Q: What is the target, and where does the binder sit?

A: It is an RNase H type-1 domain-containing protein from unclassified Candidatus Omnitrophota. The binder, a nanobody, is modelled against a patch of helices, strands and loops. All structures and binding effects here are computed estimates that only experiments could confirm.

Q: Here is the target: MKNKRVEIYIDGGSRGNPGPAGIGVVILDERGKKIKDIAKYIGETTNNIAEYNALLYGLEEALIIRADEILINMDSELVAKQLSGDYRVKDSNIKPLFERALNMLKSFKGFEIKHIKREKNKEADKLVNKAINLASLI

And the starting nanobody: EVQLVESGGGLVQPGGSLRLSCAASGFTFFVMFMSWVRQAPGKGLEWIGRILTGGRASYNPSLQSLVTISRDNSKNTLYLQMNSLRAEDTATYYCARISSSSGGMDYWGQGTTVTVSS

Predicted complex (target, then binder):
């Protein structure tokens, strides 16, 4: 197993709420070396849907690379507290994404969800902006 | 509402063993790190250890040979196994949830009292 434990930074955002939206994912190995990043335009949607899509892309990529243990860093307090169950998920568009994220987490041997400050998530944020900017050129 | 309810305390003789339970509700137990802490009468809080989502635990080095922390995510339950108990292990034992933001303990149970005495 080349990537037994990975650290993931996710960010999602839109320009307007709703508006053009993108996701950013950065995946690091145990030594802090970047394995992969993802910048993807996801169409027009809300900030919270973009955050959940970023989480799902990060989890899916971790499964593809066969990571055993993952540390997920996000700056969305809402998403972190919805996953912990401290905040109730009421939105019918969010609930299926939330449930899919919980189900994917069960596939790992171990994981940690960490709510971090925005200034510690800058690379993922840059990938979001990259995705939205590239989509505007088309 | 987050609830943590400890049970299994009581009177035990020196050299005995005891298993404490912590029933969790009101949150997504399997995504959270959990911990055990104790407080002997008239003393401060003493950290026992923590357990990760996958079941790997780490311990206060002074207690490591005496305790084992485990969890059953299907029953939303945290456990503390204690062996070779001594009089100085008399304390109120608390389970606590570890915050994903601060790394500190954000919710505590009411505690269960263990008395080690002949």
């Amino acid at each position: 197993m080349k990537n037994k434990r990975v650290e993931i930074y996710i960010d999602g955002g839109s320009r307007g709420n709703p508006g053009p939206a993108g996701i950013g994912v950065v995946i690091l190995d145990e030594r802090g070396k970047k394995i992969k990043d993802i910048a993807k335009y996801i169409g027009e949607t809300t900030n919270n849907i973009a955050e959940y899509n970023a989480l799902l892309y990060g989890l899916e990529e971790a499964l593809i690379i066969r990571a055993d243990e993952i540390l997920i860093n996000m700056d969305s307090e809402l998403v972190a507290k919805q996953l912990s169950g401290d905040y109730r998920v009421k939105d019918s568009n969010i609930k299926p994404l939330f449930e899919r994220a919980l189900n994917m987490l069960k596939s790992f041997k171990g994981f940690e969800i960490k709510h971090i400050k925005r200034e510690k998530n800058k690379e993922a944020d840059k990938l979001v902006n990259k995705a939205i900017n590239l989509a505007s050129l088309i | 509402e987050v609830q943590l309810v400890e049970s299994g305390g009581g009177l035990v003789q020196p050299g005995g063993s005891l298993r404490l339970s912590c029933a969790a509700s009101g949150f997504t137990f399997f995504v959270m790190f959990m911990s055990w802490v104790r407080q002997a009468p008239g003393k401060g809080l003493e950290w026992i250890g923590r357990i990760l989502t996958g079941g790997r635990a780490s311990y206060n080095p002074s207690l490591q040979s005496l305790v084992t922390i485990s969890r059953d995510n299907s029953k939303n339950t945290l456990y503390l196994q204690m062996n070779s108990l001594r009089a100085e292990d008399t304390a109120t034992y608390y389970c606590a949830r570890i915050s994903s933001s601060s790394g500190g303990m954000d919710y505590w149970g009411q505690g269960t009292t263990v008395t080690v005495s002949s």

Numbering runs sequentially along each chain. What does the first step do, with leucine in place of the binder's Phe27 and glycine in place of Ser100?

A: Phe27, in CDR1, grazes target Ser84, Gly85 and Asp86, while Ser100, in CDR3, shares a backbone-to-backbone hydrogen bond with target His115. Predicted binding is greatly reduced. No reliable pose emerges, and neither mutation can be singled out.

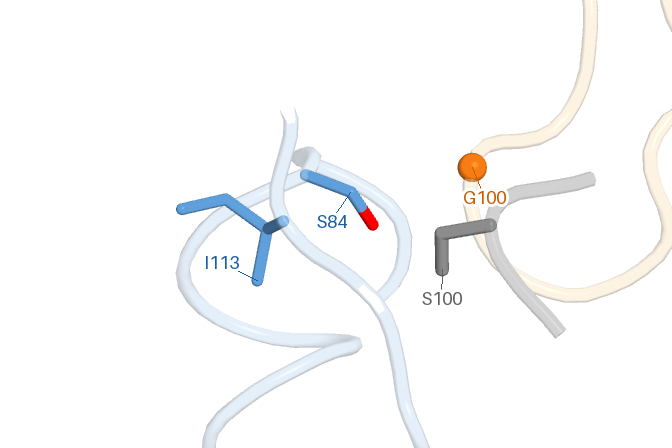
Glycine in place of Ser100 near target Ser84 and Ile113, with the old residue gray, the new orange and the target blue. Throughout, dashed lines are the polar contacts of just the one model drawn; the description keeps to bonds found in a majority of the models.

Q: What about isoleucine in place of Thr53 and tyrosine in place of Ser100?

A: Thr53, in CDR2, rests against target Phe111 and hydrogen-bonds to its backbone; Ser100 pairs with target His115. This is predicted to impair binding severely, leaving the pose uncertain. Isoleucine lacks threonine's hydrogen-bonding hydroxyl, which may contribute.

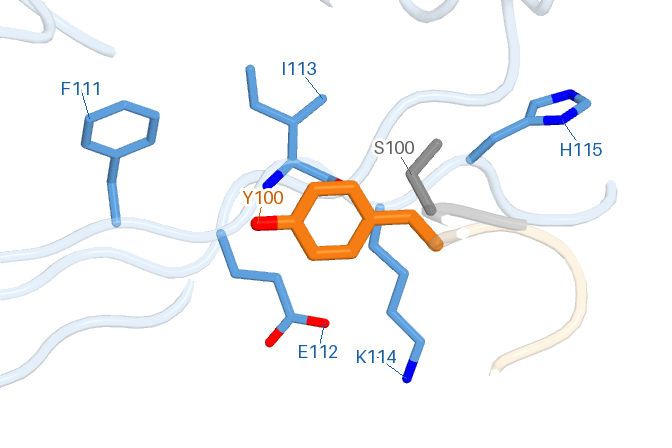
Tyrosine in place of Ser100, overlaid on the earlier pose beside target Phe111 through His115.

Q: And tryptophan in place of Phe27, with histidine in place of Phe30?

A: Phe27 only brushes the target, but CDR1's Phe30 nestles against target Leu102, Lys106 and Phe111. Predicted binding is sharply reduced, with no dependable placement. Histidine may be too polar for that largely hydrophobic patch.

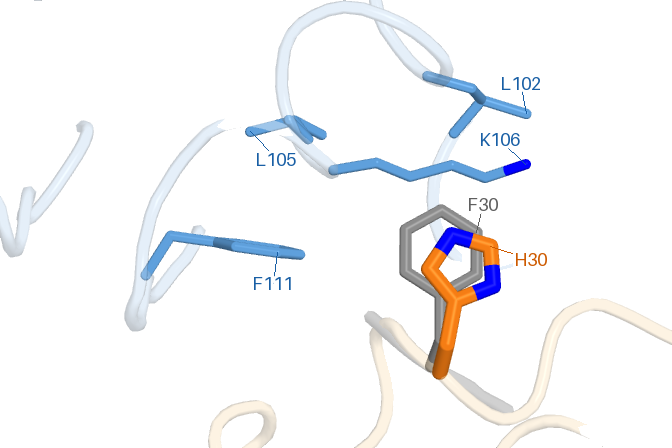
Histidine in place of Phe30, overlaid on the earlier pose near target Leu102, Lys106 and Phe111.

Q: How does leucine in place of Phe30 fare alone?

A: Replacing the ring on that same patch is predicted to impair binding greatly. The pose becomes unreliable. Since leucine is also hydrophobic, the ring's size and flat shape probably matter.

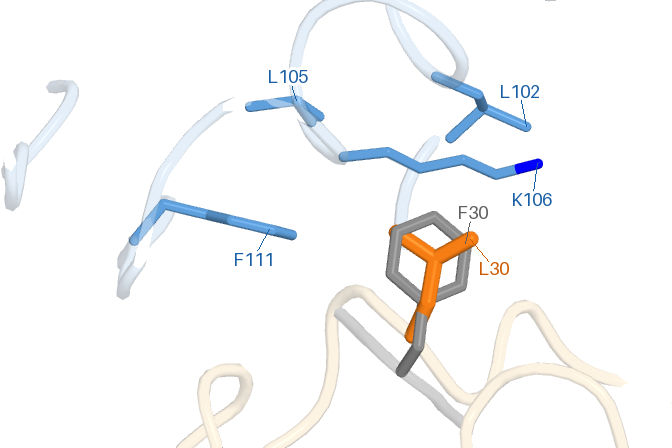
Leucine in place of Phe30, beside target Leu102, Lys106 and Phe111.

Q: What of threonine in place of Phe27 and valine in place of Ser100?

A: Phe27 skims target Ser84 through Asp86, and Ser100 bonds to target His115. Predicted binding is far reduced. There are no trustworthy contacts to explain why, though Phe27 might help shape its own loop.

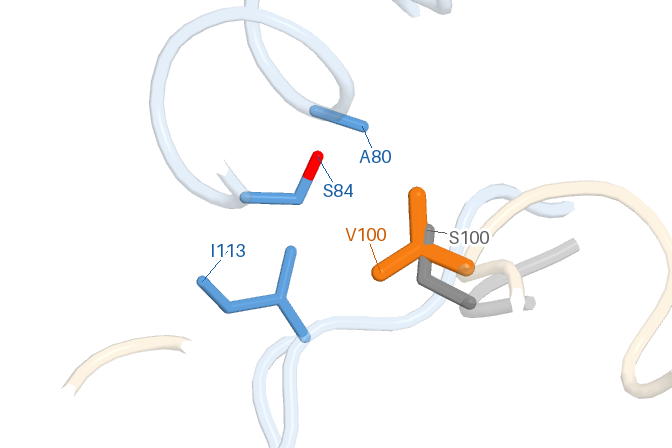
Valine in place of Ser100, near target Ala80, Ser84 and Ile113.

Q: And histidine in place of Phe33?

A: This CDR1 ring lies against target Glu112. The mutation is predicted to impair binding heavily, and the nanobody cannot be placed with confidence. A smaller, more polar ring may cover the glutamate's carbon chain less well.

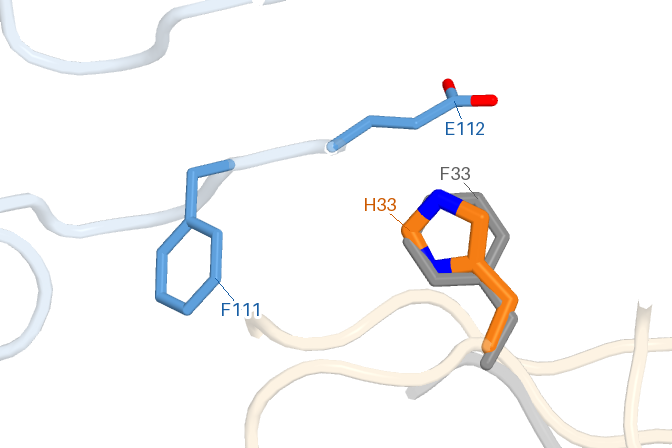
Histidine in place of Phe33, beside target Phe111 and Glu112.

Q: What happens with tryptophan in place of Thr53 and histidine in place of Ser101?

A: Thr53 hydrogen-bonds to the backbone of target Phe111, and CDR3's Ser101 to target His115. Predicted binding is greatly reduced, without a credible pose. Tryptophan may crowd the target strand, though either mutation could be responsible.

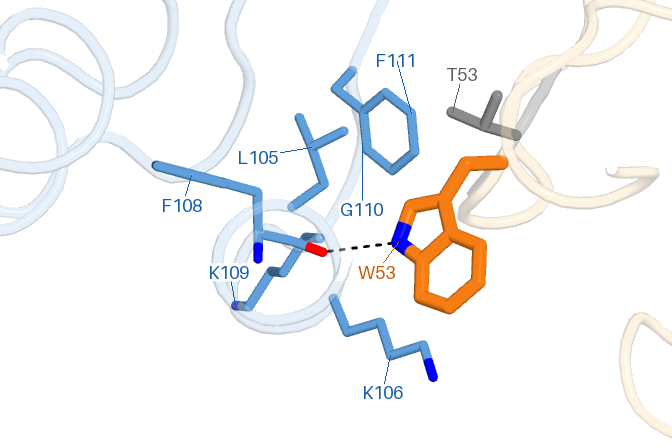
Tryptophan in place of Thr53, near target Lys109, Gly110 and Phe111.

Q: How about phenylalanine in place of Met32?

A: Met32, in CDR1, leans on target Ser84. Predicted binding is strongly reduced, so the starting design remains the current lead. The variant has no clear pose; perhaps a rigid ring cannot fit where flexible methionine does.

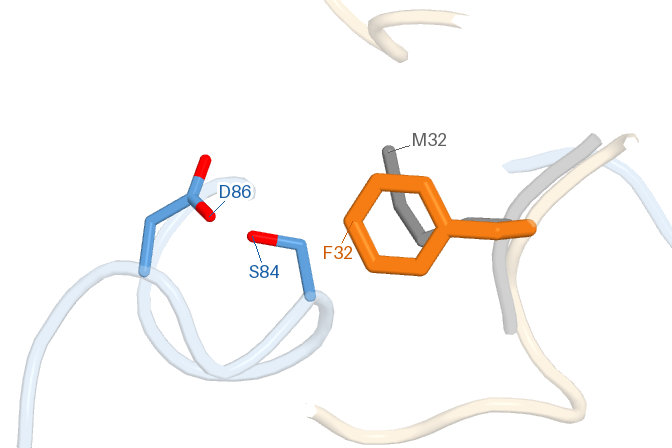
Phenylalanine in place of Met32, beside target Ser84 and Asp86.

Q: And asparagine in place of Gly54?

A: Gly54, in CDR2, hardly reaches target Lys109 and Gly110. Predicted binding is improved, and this becomes the current lead. Asn54 hydrogen-bonds to the backbone of target Lys109 and rests on Gly110. Its short amide likely helps by reaching a backbone group that glycine leaves unused.

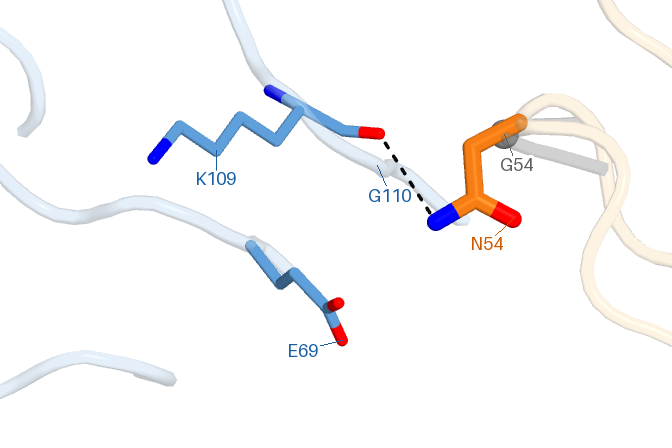
Asparagine in place of Gly54, near target Glu69, Lys109 and Gly110.

Q: What about asparagine in place of both Thr28 and Thr53?

A: CDR1's Thr28 sits against target Ser84 and hydrogen-bonds to the backbone of Leu83, Ser84 and Gly85; Thr53 bonds to target Phe111. The pair is predicted to improve binding, and both join the current lead.

Asn28 keeps the bond to target Leu83, plus packing and backbone pairing with Ser84, but drops the other bonds. Asn53 preserves threonine's contacts, and binder Val31 now touches target Leu83. Closer packing may explain the gain, which cannot be assigned to either mutation.

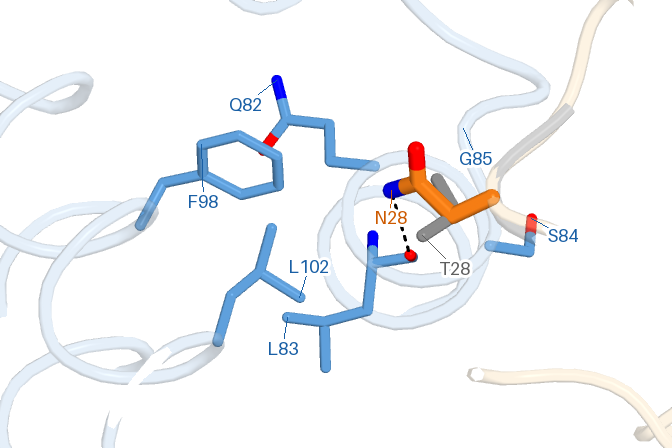
Asparagine in place of Thr28, beside target Leu83, Ser84 and Gly85.

Q: And tyrosine in place of Asn54, with isoleucine in place of Ser101?

A: Asn54 hydrogen-bonds to the backbone of target Lys109, and Ser101 to target His115. Against the current lead, predicted binding is greatly reduced. Tyr54 presses against target Lys109 and Phe111, and Ile101 against target Glu77, Lys81 and His115. Both hydrogen bonds vanish, and the added packing apparently cannot compensate.

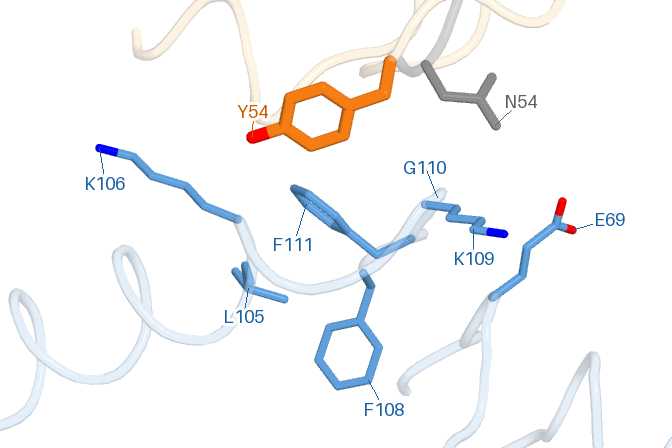
Tyrosine in place of Asn54, near target Lys109, Gly110 and Phe111.

Q: What follows from aspartate in place of Asn54 and asparagine in place of Arg97?

A: Asn54 engages target Lys109 and Gly110, while CDR3's Arg97 forms a salt bridge with target Asp86. This step is predicted to impair binding severely, and the pose is unresolved. Plausibly, removing the bridge's positive charge hurts, or aspartate cannot donate the hydrogen bond that asparagine can.

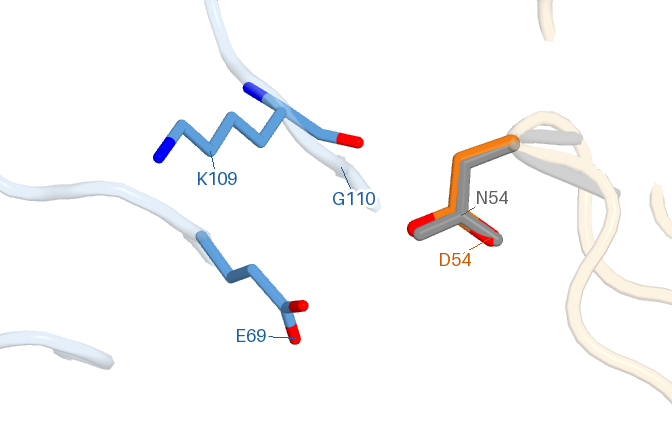
Aspartate in place of Asn54, overlaid on the earlier pose near target Glu69, Lys109 and Gly110.

Q: How about leucine in place of Phe30 and tyrosine in place of Asn53?

A: Both existing residues touch target Phe111, with Asn53 bonding to its backbone. Predicted binding is sharply reduced, and no convincing pose appears. Leu30 is damaging alone in the starting design, so tyrosine's share is unclear.

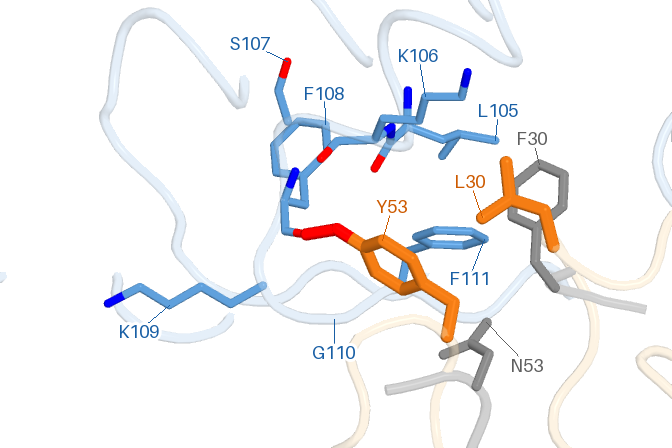
Tyrosine in place of Asn53 and leucine in place of Phe30, with target Leu105 through Phe111.

Q: And tyrosine in place of Arg97, with arginine in place of Ser101?

A: Arg97 pairs with target Asp86, and Ser101 with target His115. Together the mutations are predicted to impair binding greatly. Placement is uncertain, but a positive charge elsewhere in CDR3 seemingly cannot stand in for the salt bridge.

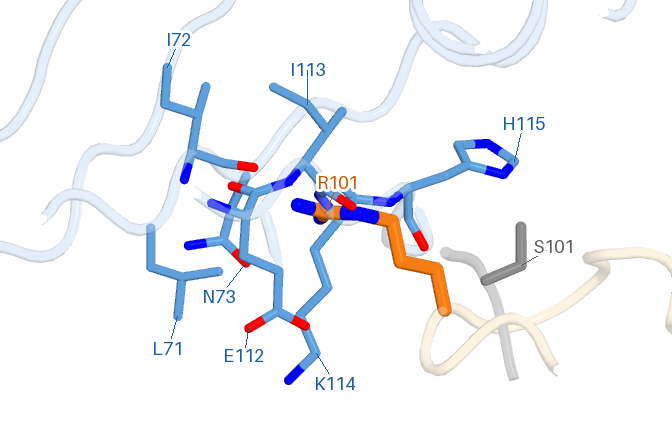
Arginine in place of Ser101, overlaid on the earlier pose near target Glu112 through His115.

Q: What of histidine in place of Ser100 and threonine in place of Ser101?

A: Both serines hydrogen-bond to target His115, Ser100 through its backbone. Predicted binding is reduced. Yet both bonds survive, and His100 adds packing against target Ile113 and a bond to its backbone. The contacts do not explain this loss.

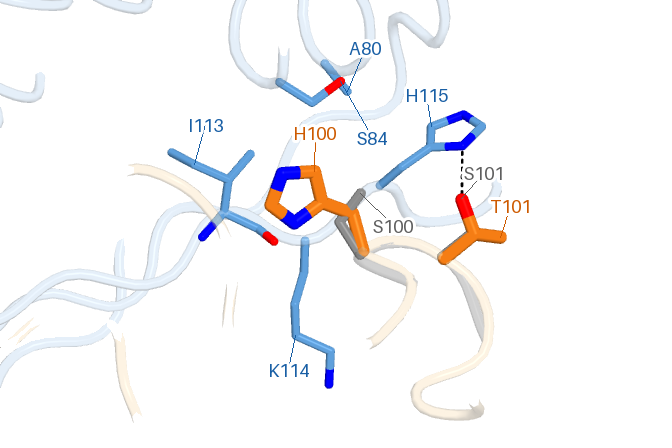
Histidine in place of Ser100 and threonine in place of Ser101, near target Ile113 and His115.

Q: And arginine in place of Leu52, with methionine in place of Ser100?

A: Leu52, in CDR2, has no lasting target contact, and Ser100 has its backbone bond to target His115. Predicted binding is improved, so the current lead takes both mutations.

Arg52 forms a salt bridge with target Glu112. Met100 keeps the backbone bond and settles against target Ala80, Ser84 and Ile113, while binder Asn28 gains contact with target Gly85. Charge pairing and flexible hydrophobic packing could both contribute.

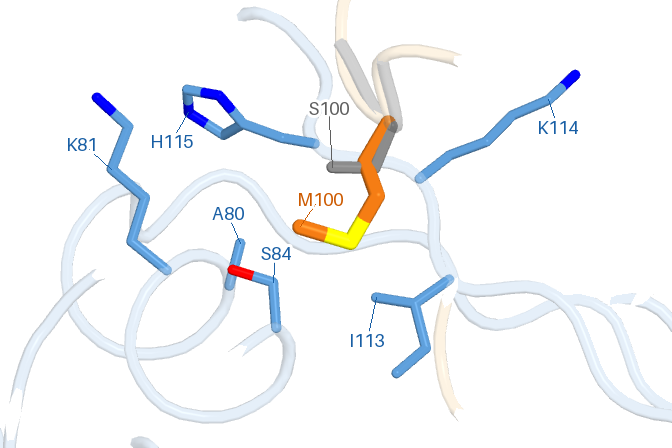
Methionine in place of Ser100, near target Ala80, Ser84, Ile113 and His115.

Q: What does asparagine in place of Arg56 do?

A: Arg56, in CDR2, makes a salt bridge with target Glu69. Predicted binding is essentially unchanged, and the current lead keeps arginine. Asn56 finds no steady partner, and binder Asn28 loses its packing against target Gly85. This bridge appears dispensable, perhaps because water competes for both charges.

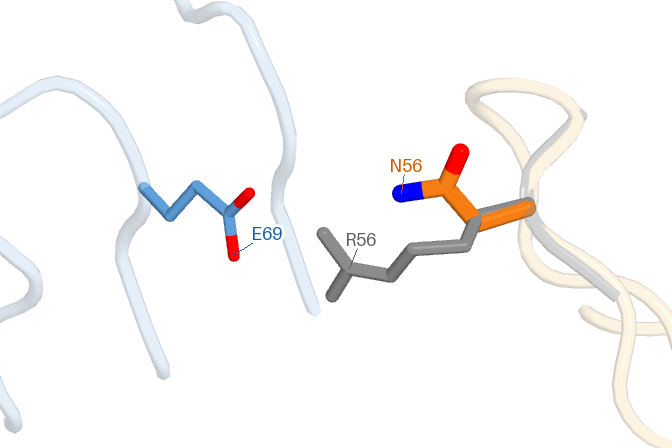
Asparagine in place of Arg56, with target Glu69.

Q: And tryptophan in place of Phe33, with glycine in place of Ser101?

A: Phe33 rests on target Glu112, and Ser101 hydrogen-bonds to target His115. The pair is predicted to impair binding. Trp33 keeps the packing and bonds to the backbone of target Phe111, but Gly101 scarcely reaches His115. Binder Arg52 loses its salt bridge, and binder Asn28 and Val31 lose packing against target Gly85 and Ser84, respectively. These losses probably outweigh the new bond.

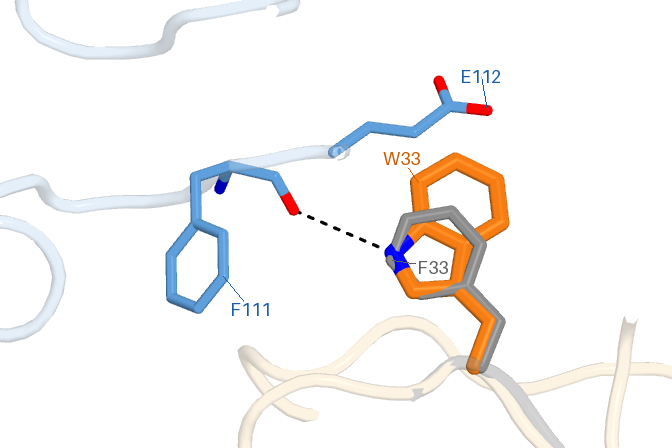
Tryptophan in place of Phe33, beside target Phe111 and Glu112.

Q: Which design is best overall?

A: The one carrying Asn28, Arg52, Asn53, Asn54 and Met100, whose predicted binding is greatly improved over the start, with a confidently modelled interface. Its sequence is: EVQLVESGGGLVQPGGSLRLSCAASGFNFFVMFMSWVRQAPGKGLEWIGRIRNNGRASYNPSLQSLVTISRDNSKNTLYLQMNSLRAEDTATYYCARISMSSGGMDYWGQGTTVTVSS

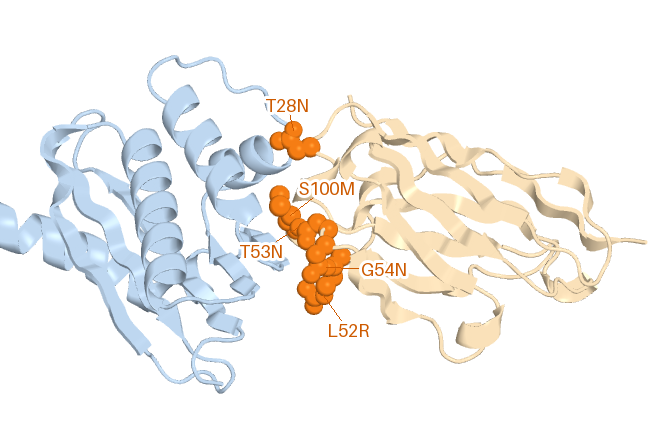
The final complex, with the target pale blue, the binder pale orange and side chains differing from the start as orange spheres.

Q: What does this target want from a binder?

A: The predictions favor phenylalanine at binder position 30, against target Leu102, Lys106 and Phe111, and at 33, against target Glu112, with flexible Met32 beside target Ser84. They also favor short polar side chains at 28, 53 and 54 that hydrogen-bond to the target's backbone, though only Asn54's benefit is isolated.

Paired mutations suggest arginines at 52 and 97 for target Glu112 and Asp86, methionine at 100 by target Ala80 and Ile113, serine at 101 for target His115, and keeping Phe27. Arg56 seems optional. The predictions argue against replacing the rings at 30 and 33, putting a ring at 32, or trading the hydrogen bonds at 53, 54 and 101 for bulk.